# Designing a minibinder against pentatricopeptide repeat-containing protein 2

The target is mitochondrial pentatricopeptide repeat-containing protein 2 from Neognathae.

Target sequence: MAGKRYLLTEDNIKLQEFQQAKLAIRNEFHGNKDQYFKNIKEKLKENRVILKNELKILLHLCQTSSDVELAKKVIYRYHEQNGSTDLHGFKFGPLFMRLCFELDLETPAVELIKDQNLHGFFSESTSFHILMTMLFKKGHYKSKY

Starting binder sequence: MRIEKVEKLLEIIDSLEDGMEEIVDSYLDEMRKDEEPDEEIIELIEEIKESKLYYYRRLKKILKKRLKKLKKNQ

Predicted complex (target, then binder):
Amino acid sequence: MAGKRYLLTEDNIKLQEFQQAKLAIRNEFHGNKDQYFKNIKEKLKENRVILKNELKILLHLCQTSSDVELAKKVIYRYHEQNGSTDLHGFKFGPLFMRLCFELDLETPAVELIKDQNLHGFFSESTSFHILMTMLFKKGHYKSKY
Amino acid sequence: MRIEKVEKLLEIIDSLEDGMEEIVDSYLDEMRKDEEPDEEIIELIEEIKESKLYYYRRLKKILKKRLKKLKKNQ
Repeated sequence: MAGKRYLLTEDNIKLQEFQQAKLAIRNEFHGNKDQYFKNIKEKLKENRVILKNELKILLHLCQTSSDVELAKKVIYRYHEQNGSTDLHGFKFGPLFMRLCFELDLETPAVELIKDQNLHGFFSESTSFHILMTMLFKKGHYKSKY
Repeated sequence: MRIEKVEKLLEIIDSLEDGMEEIVDSYLDEMRKDEEPDEEIIELIEEIKESKLYYYRRLKKILKKRLKKLKKNQ
């Protein structure tokens, strides 16, 4: 019983805080998500630098699995351009995992956390906690009894 | 000076490795208590654990080699 407290607690996930941040950012953009995504896609195509704040906003604007596929590409590009020099920057690992948790998308979460090309991107304990909670839930409460 | 930074990085990586193992093993232990454990999910979690252990161990190996060189040149 005591060993399960951190497996099931919303406090370790901080999902409500993430959802409030998403709402604030969506209000700031007045629902102009499509134009923002188009601009990011153009930057990727042109091999232009992806800024820290651009990735942060992108992750808060994602609403669908299709959006997450774009987010994956941007994460790889951002990580490639920063290498090991951004180890102590903003913690995008937990942010991406919260997004996957909210959307119930374990496949991209598992794919990226296992990828050795993302050295250190998911090194924080919070990233593992969120992913394990999601996988535990899936393995424990399968929809077909 | 550089030696001290490498030693600090090794401490941080050890802490990250221990934290990851503690969390992952706790979830594995709870899943294995189920009457019919989902072996596919358990195996997936074990694969994730091994992938991250490989990363931490490789990084520590690189840093230990660098530390040995720095101490030799001192």

Every structure and binding outcome here is computed by a model rather than measured.

## Step 1

What happens when the binder's first helix changes valine 24 to lysine?

Prediction: The variant comes out ahead and becomes the incumbent. Val24 touches the target's Met132, whereas Lys24 lies against Phe128, which the binder's Ile48 now also reaches. Lysine's long carbon chain may suit that aromatic ring.

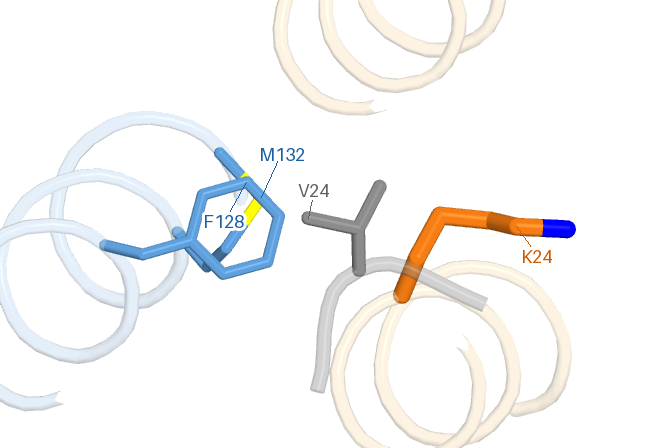
Valine 24 to lysine, with the old side chain gray, the new one orange, and the target's Phe128 and Met132 blue. The close-ups each come from a single predicted structure, whose polar contacts are dashed; the discussion ignores those that don't recur across predictions.

## Step 2

How does isoleucine 48 to glutamate, in the second helix, fare?

Prediction: It is far less likely to bind, by the model, and is dropped. Ile48 nestles among the target's Val110, Lys114, Phe128, Leu131 and Met132; with glutamate, the model cannot place the binder reliably. Burying a charge in this greasy patch is probably costly.

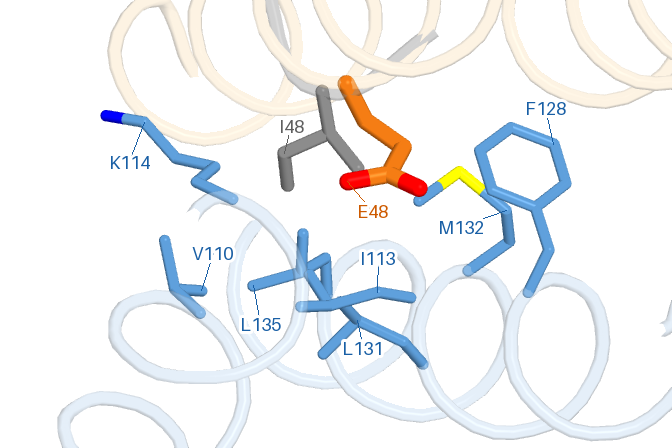
Isoleucine 48 to glutamate, overlaid on the incumbent's pose, near the target's Val110, Phe128, Leu131 and Met132.

## Step 3

What about leucine 59 to tyrosine, farther along that helix?

Prediction: The two designs are about level, so the incumbent stays. Leu59 has no consistent partner, while tyrosine reaches the target's Leu87. An added contact need not bring an advantage.

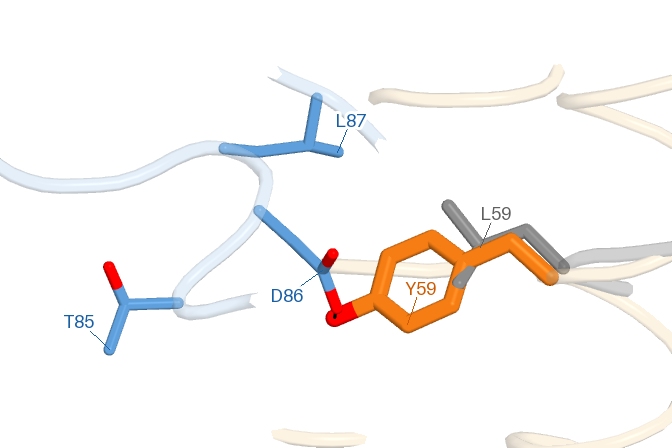
Leucine 59 to tyrosine, beside the target's Thr85, Asp86 and Leu87.

## Step 4

What follows from leucine 9 to asparagine together with isoleucine 62 to glutamate?

Prediction: The pair is favored by the calculation, and both are kept. In the first helix, Leu9 only grazes the target's Leu87, while Asn9 settles against it. Position 62, in the second helix, has no steady partner before or after. Polar side chains may suit these peripheral sites, but neither change can be credited alone.

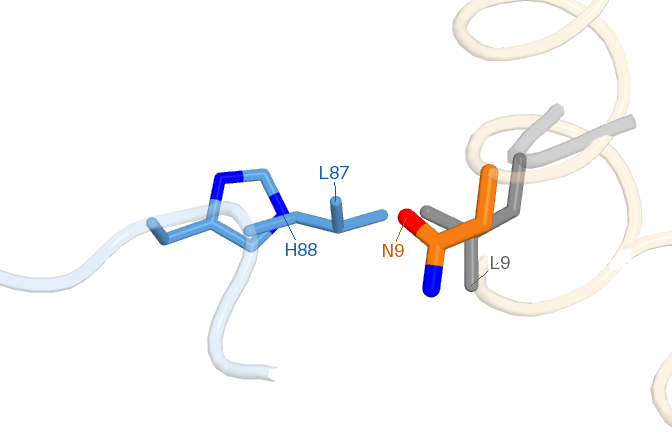
Leucine 9 to asparagine, near the target's Leu87 and His88.

## Step 5

What does lysine 49 to phenylalanine do in the second helix?

Prediction: The variant falls far behind and is discarded. Lys49 touches the target's Phe128; phenylalanine keeps that contact and adds Met132. However, the binder's Ile23 and Lys24 lose Phe128, suggesting that the ring crowds out its neighbors.

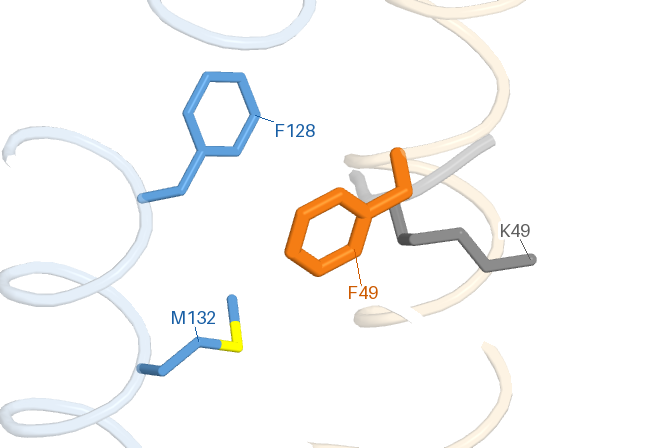
Lysine 49 to phenylalanine, with the target's Phe128 and Met132.

## Step 6

In the first helix, what is the effect of tyrosine 27 to leucine?

Prediction: It is far inferior by the score, so tyrosine stays. Tyr27 spans the target's Tyr6, Leu7, His129, Met132, Thr133 and Phe136, hydrogen bonding to Thr133 and the backbone of Tyr6 and Leu8. Leucine retains only Met132 and Phe136. Its branched, wholly nonpolar shape may fit poorly here, though lost contacts alone do not establish the cause.

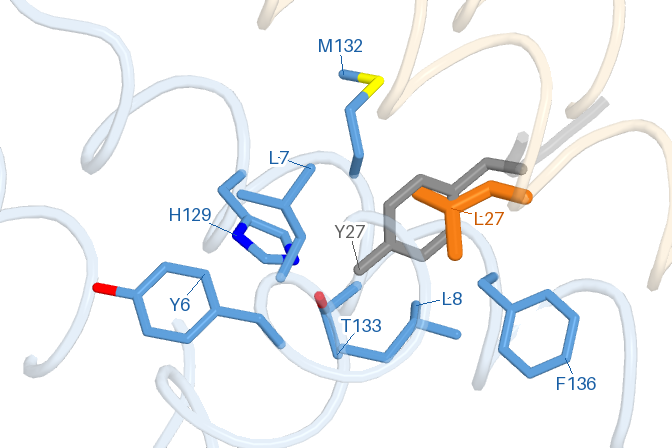
Tyrosine 27 to leucine, amid the target's Tyr6, Leu7, His129, Met132, Thr133 and Phe136.

## Step 7

Suppose we combine tyrosine 27 to threonine with aspartate 34 to glutamate?

Prediction: The calculation strongly disfavors the pair, and neither is kept. Thr27 touches the target's Leu8 and Met132, without tyrosine's hydrogen bonds. In the binder's connecting loop, Glu34 preserves aspartate's hydrogen bond to the target's His140 and adds contact with Phe136. This step cannot apportion the blame.

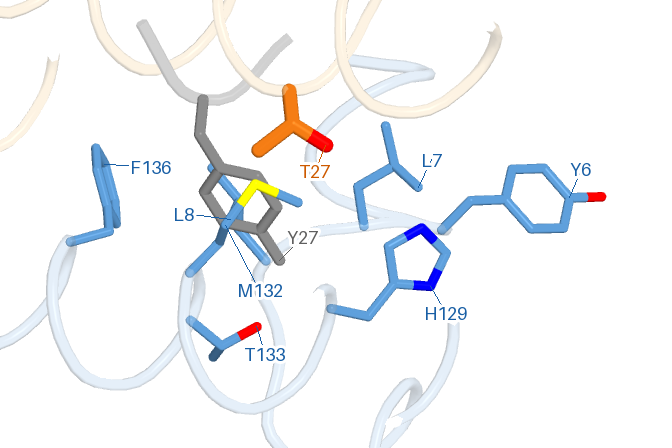
Tyrosine 27 to threonine, near the target's Leu8, Met132 and Thr133.

## Step 8

How does the first helix respond to glutamate 30 to tyrosine?

Prediction: Binding becomes much less likely, by the model, and the incumbent stands. Glu30 rests against the target's Leu7 and Phe136. Tyrosine trades Leu7 for Leu8, and the binder's Asp34 loses its hydrogen bond to His140. The bulky ring may disturb this end of the interface.

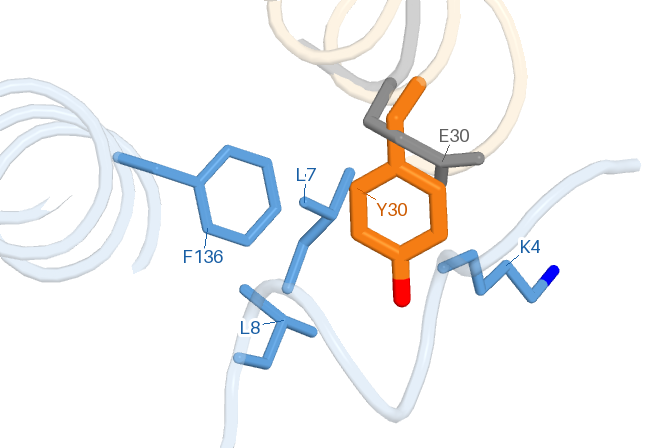
Glutamate 30 to tyrosine, beside the target's Lys4, Leu7, Leu8 and Phe136.

## Step 9

And isoleucine 23 to valine, in the same helix?

Prediction: Valine comes out behind and is rejected. Ile23 touches the target's Tyr6, Phe128, His129 and Met132, whereas valine reaches only Phe128 and His129. Being one carbon smaller, it probably leaves the space underfilled.

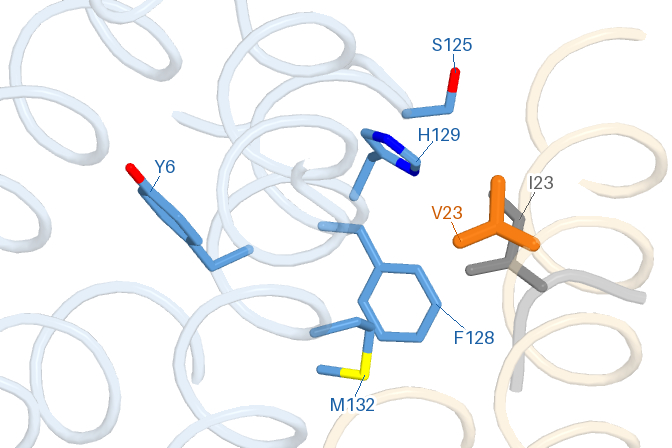
Isoleucine 23 to valine, with the target's Tyr6, Phe128, His129 and Met132.

## Step 10

Where does glutamate 47 to leucine, in the second helix, leave us?

Prediction: The variant is far behind, and glutamate remains. Glu47 forms a salt bridge with the target's Lys114. Leucine touches that lysine but cannot pair with its charge, which plausibly explains the drop.

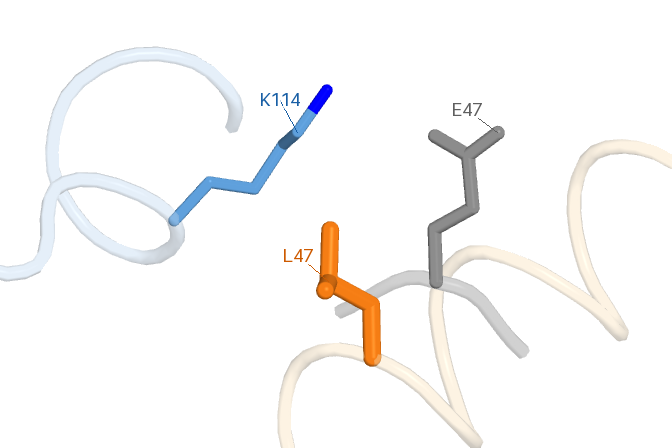
Glutamate 47 to leucine, opposite the target's Lys114.

## Step 11

What comes of leucine 16 to arginine in the first helix?

Prediction: Arginine is superior by the score and joins the incumbent. Leu16 merely lies against the target's Glu124. Arg16 forms a salt bridge with it and hydrogen bonds to the side chain and backbone of Ser123. A positive, polar group seems better suited than leucine to this acidic loop.

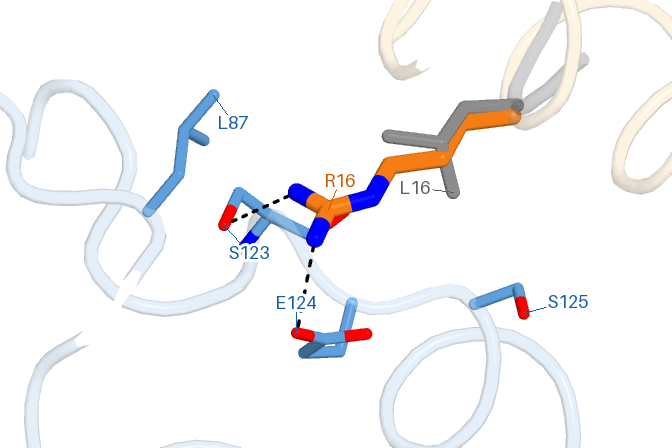
Leucine 16 to arginine, near the target's Ser123 and Glu124.

## Step 12

With Arg16 in place, how does glutamate 47 to leucine fare?

Prediction: It is again heavily disfavored and is set aside. Leucine keeps contact with the target's Lys114 but forfeits the salt bridge, and Arg16 slips away from Glu124. The repeated result strengthens the case for an acid at position 47.

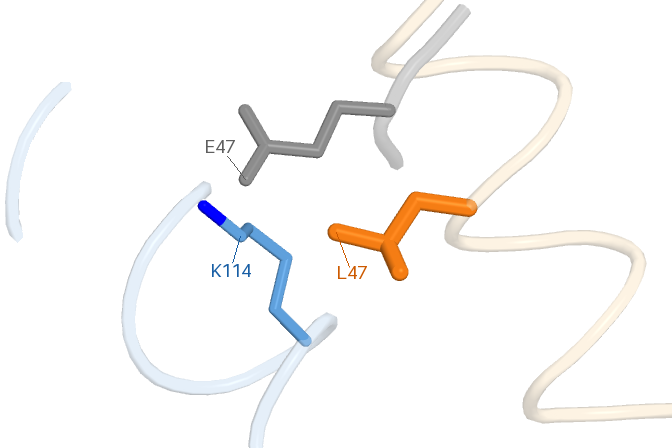
Glutamate 47 to leucine in the Arg16 design, with the target's Lys114.

## Step 13

What if the second helix takes both isoleucine 45 to methionine and tyrosine 56 to glutamate?

Prediction: The pair is less likely to bind, by the model, and is dropped. Met45 keeps isoleucine's contacts with the target's Met132 and Leu135 and adds Phe136. Glu56 only brushes Ser123, losing tyrosine's hydrogen bond to its backbone. That loss could matter, but either change may be responsible.

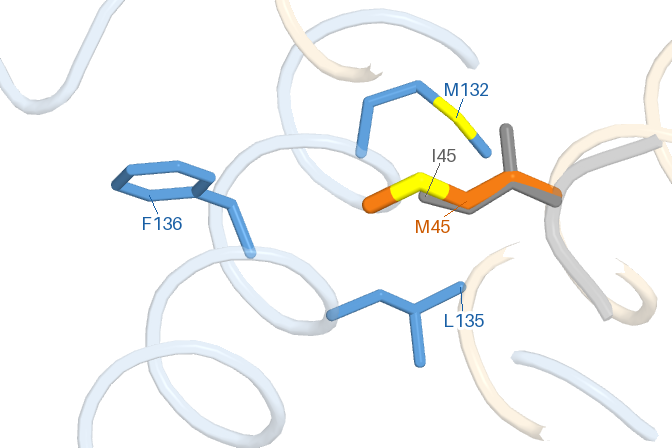
Isoleucine 45 to methionine, against the target's Met132, Leu135 and Phe136.

## Step 14

What difference does arginine 16 to lysine make?

Prediction: The calculation hardly separates them, so arginine stays. Lysine scarcely reaches the target's Ser123 and lacks arginine's hydrogen bonds and salt bridge to Glu124. Those bonds therefore seem dispensable; the advantage over leucine may come from positive charge or polarity in general.

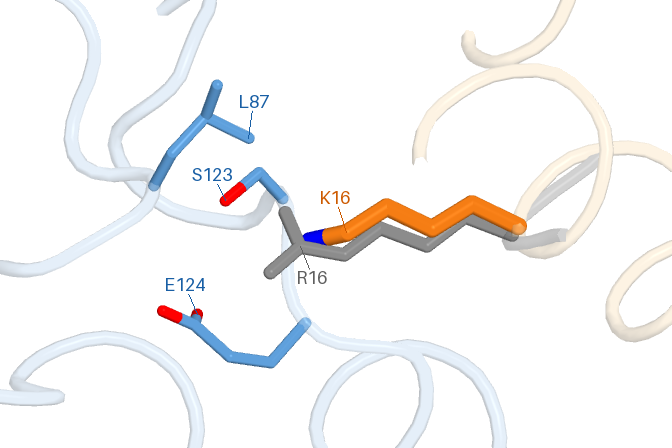
Arginine 16 to lysine, near the target's Leu87, Ser123 and Glu124.

## Step 15

In the connecting loop, what does glutamate 36 to leucine bring?

Prediction: The variant is much inferior by the score and is not kept. Glu36 only skims the target's Ser143, and leucine has no stable partner. The binder's Tyr27 loses its hydrogen bond to Thr133, but the local contacts do not explain so large a drop.

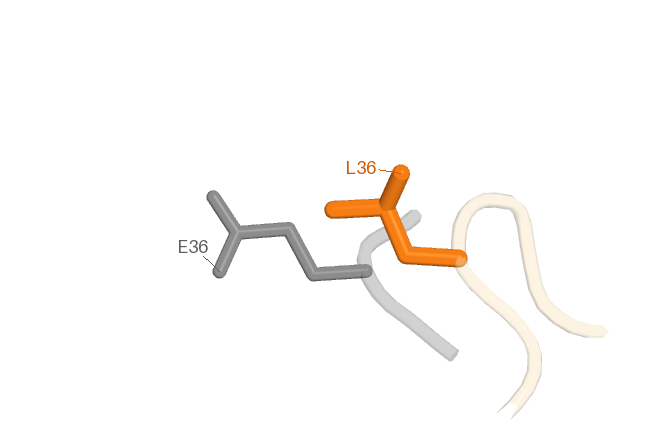
Glutamate 36 to leucine, with no target residue close enough to draw.

## Step 16

What happens with tyrosine 27 to threonine by itself?

Prediction: It comes out roughly even, and the incumbent keeps tyrosine. Threonine touches only the target's Leu8 and Met132, giving up hydrogen bonds to Thr133 and the Leu8 backbone. The ring is evidently not essential here, and the contacts do not explain why leucine fares so much worse. Suspicion in step 7 shifts toward Glu34, although that design also lacks Arg16.

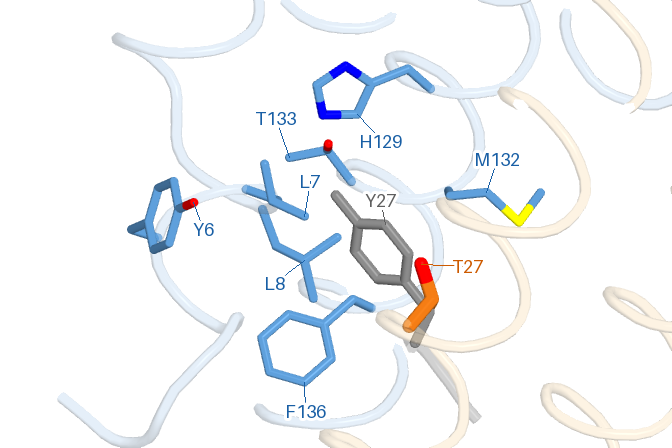
Tyrosine 27 to threonine, amid the target's Leu7, Leu8, His129, Met132 and Thr133.

## Step 17

How does tyrosine 55 to glutamine, in the second helix, compare?

Prediction: Glutamine is favored and enters the incumbent. Tyr55 leans on the target's His119 and Gly120. Gln55 keeps His119 and hydrogen bonds to the backbone of Ile113, which the binder's Lys52 now touches too. A slimmer, flexible amide may let the helix settle closer.

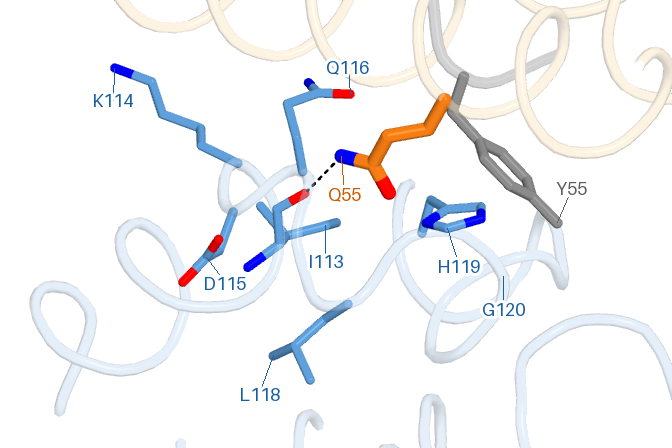
Tyrosine 55 to glutamine, with the target's Ile113, His119 and Gly120.

## Step 18

What results from lysine 33 to phenylalanine plus tyrosine 54 to leucine?

Prediction: The pair comes out behind, leaving the incumbent in place. Lys33, in the first helix, has no regular partner, and phenylalanine just grazes the target's Arg5. In the second helix, Leu54 touches Gln116 as tyrosine does. The binder's Ile41 and Ile45 both lose the target's Leu135, but neither change can be singled out.

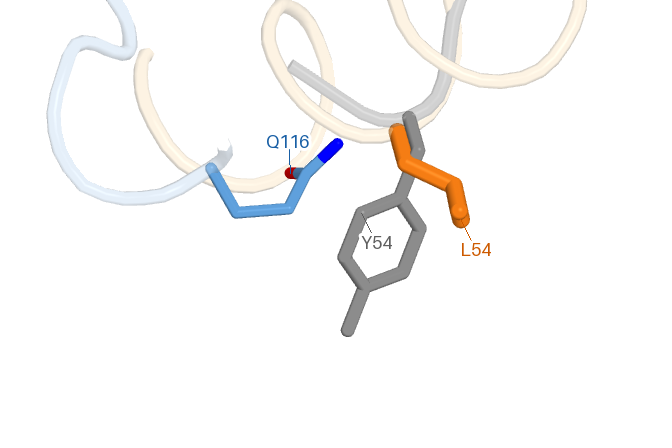
Tyrosine 54 to leucine, beside the target's Gln116.

## The resulting design

The best design is the incumbent from step 17, carrying Asn9, Arg16, Lys24, Gln55 and Glu62. It is far more likely to bind than the start, by the model, and its interface is predicted with confidence.

Final binder sequence: MRIEKVEKNLEIIDSREDGMEEIKDSYLDEMRKDEEPDEEIIELIEEIKESKLYQYRRLKKELKKRLKKLKKNQ

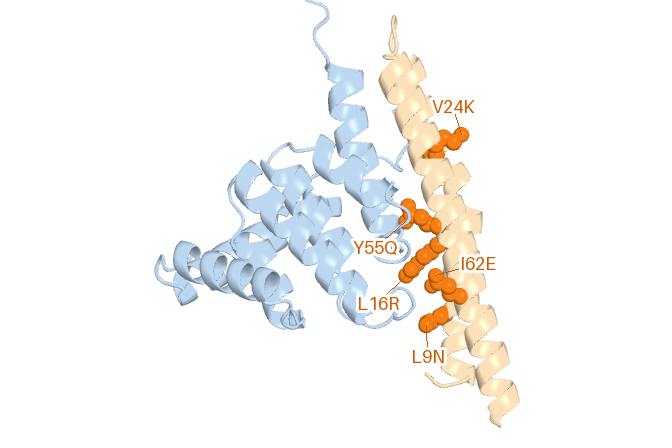
The final complex, with the target pale blue, the binder pale orange and the changed side chains as orange spheres.

## What this target wants

The predictions favor a hydrophobic center. The binder's Ile23, Leu44, Ile45 and Ile48 cover the target's Val110, Phe128, Leu131, Met132 and Leu135, with Lys24 and Lys49 flanking Phe128. Tyr27 reaches His129 and Thr133, although threonine is tolerated in its place.

Around that center, they favor polar side chains: an acid at 47 facing the target's Lys114, arginine or lysine at 16 near Glu124, and glutamine at 55 by the Ile113 backbone. Asn9 and Glu62, supported only as a pair, hydrogen bond to the target's His88 and His119, respectively, in the final model.

The predictions argue against a charge at 48, a smaller side chain at 23, phenylalanine at 49, tyrosine at 30, and leucine at 27, 36 or 47. Matching the local chemistry appears to matter more than adding contacts.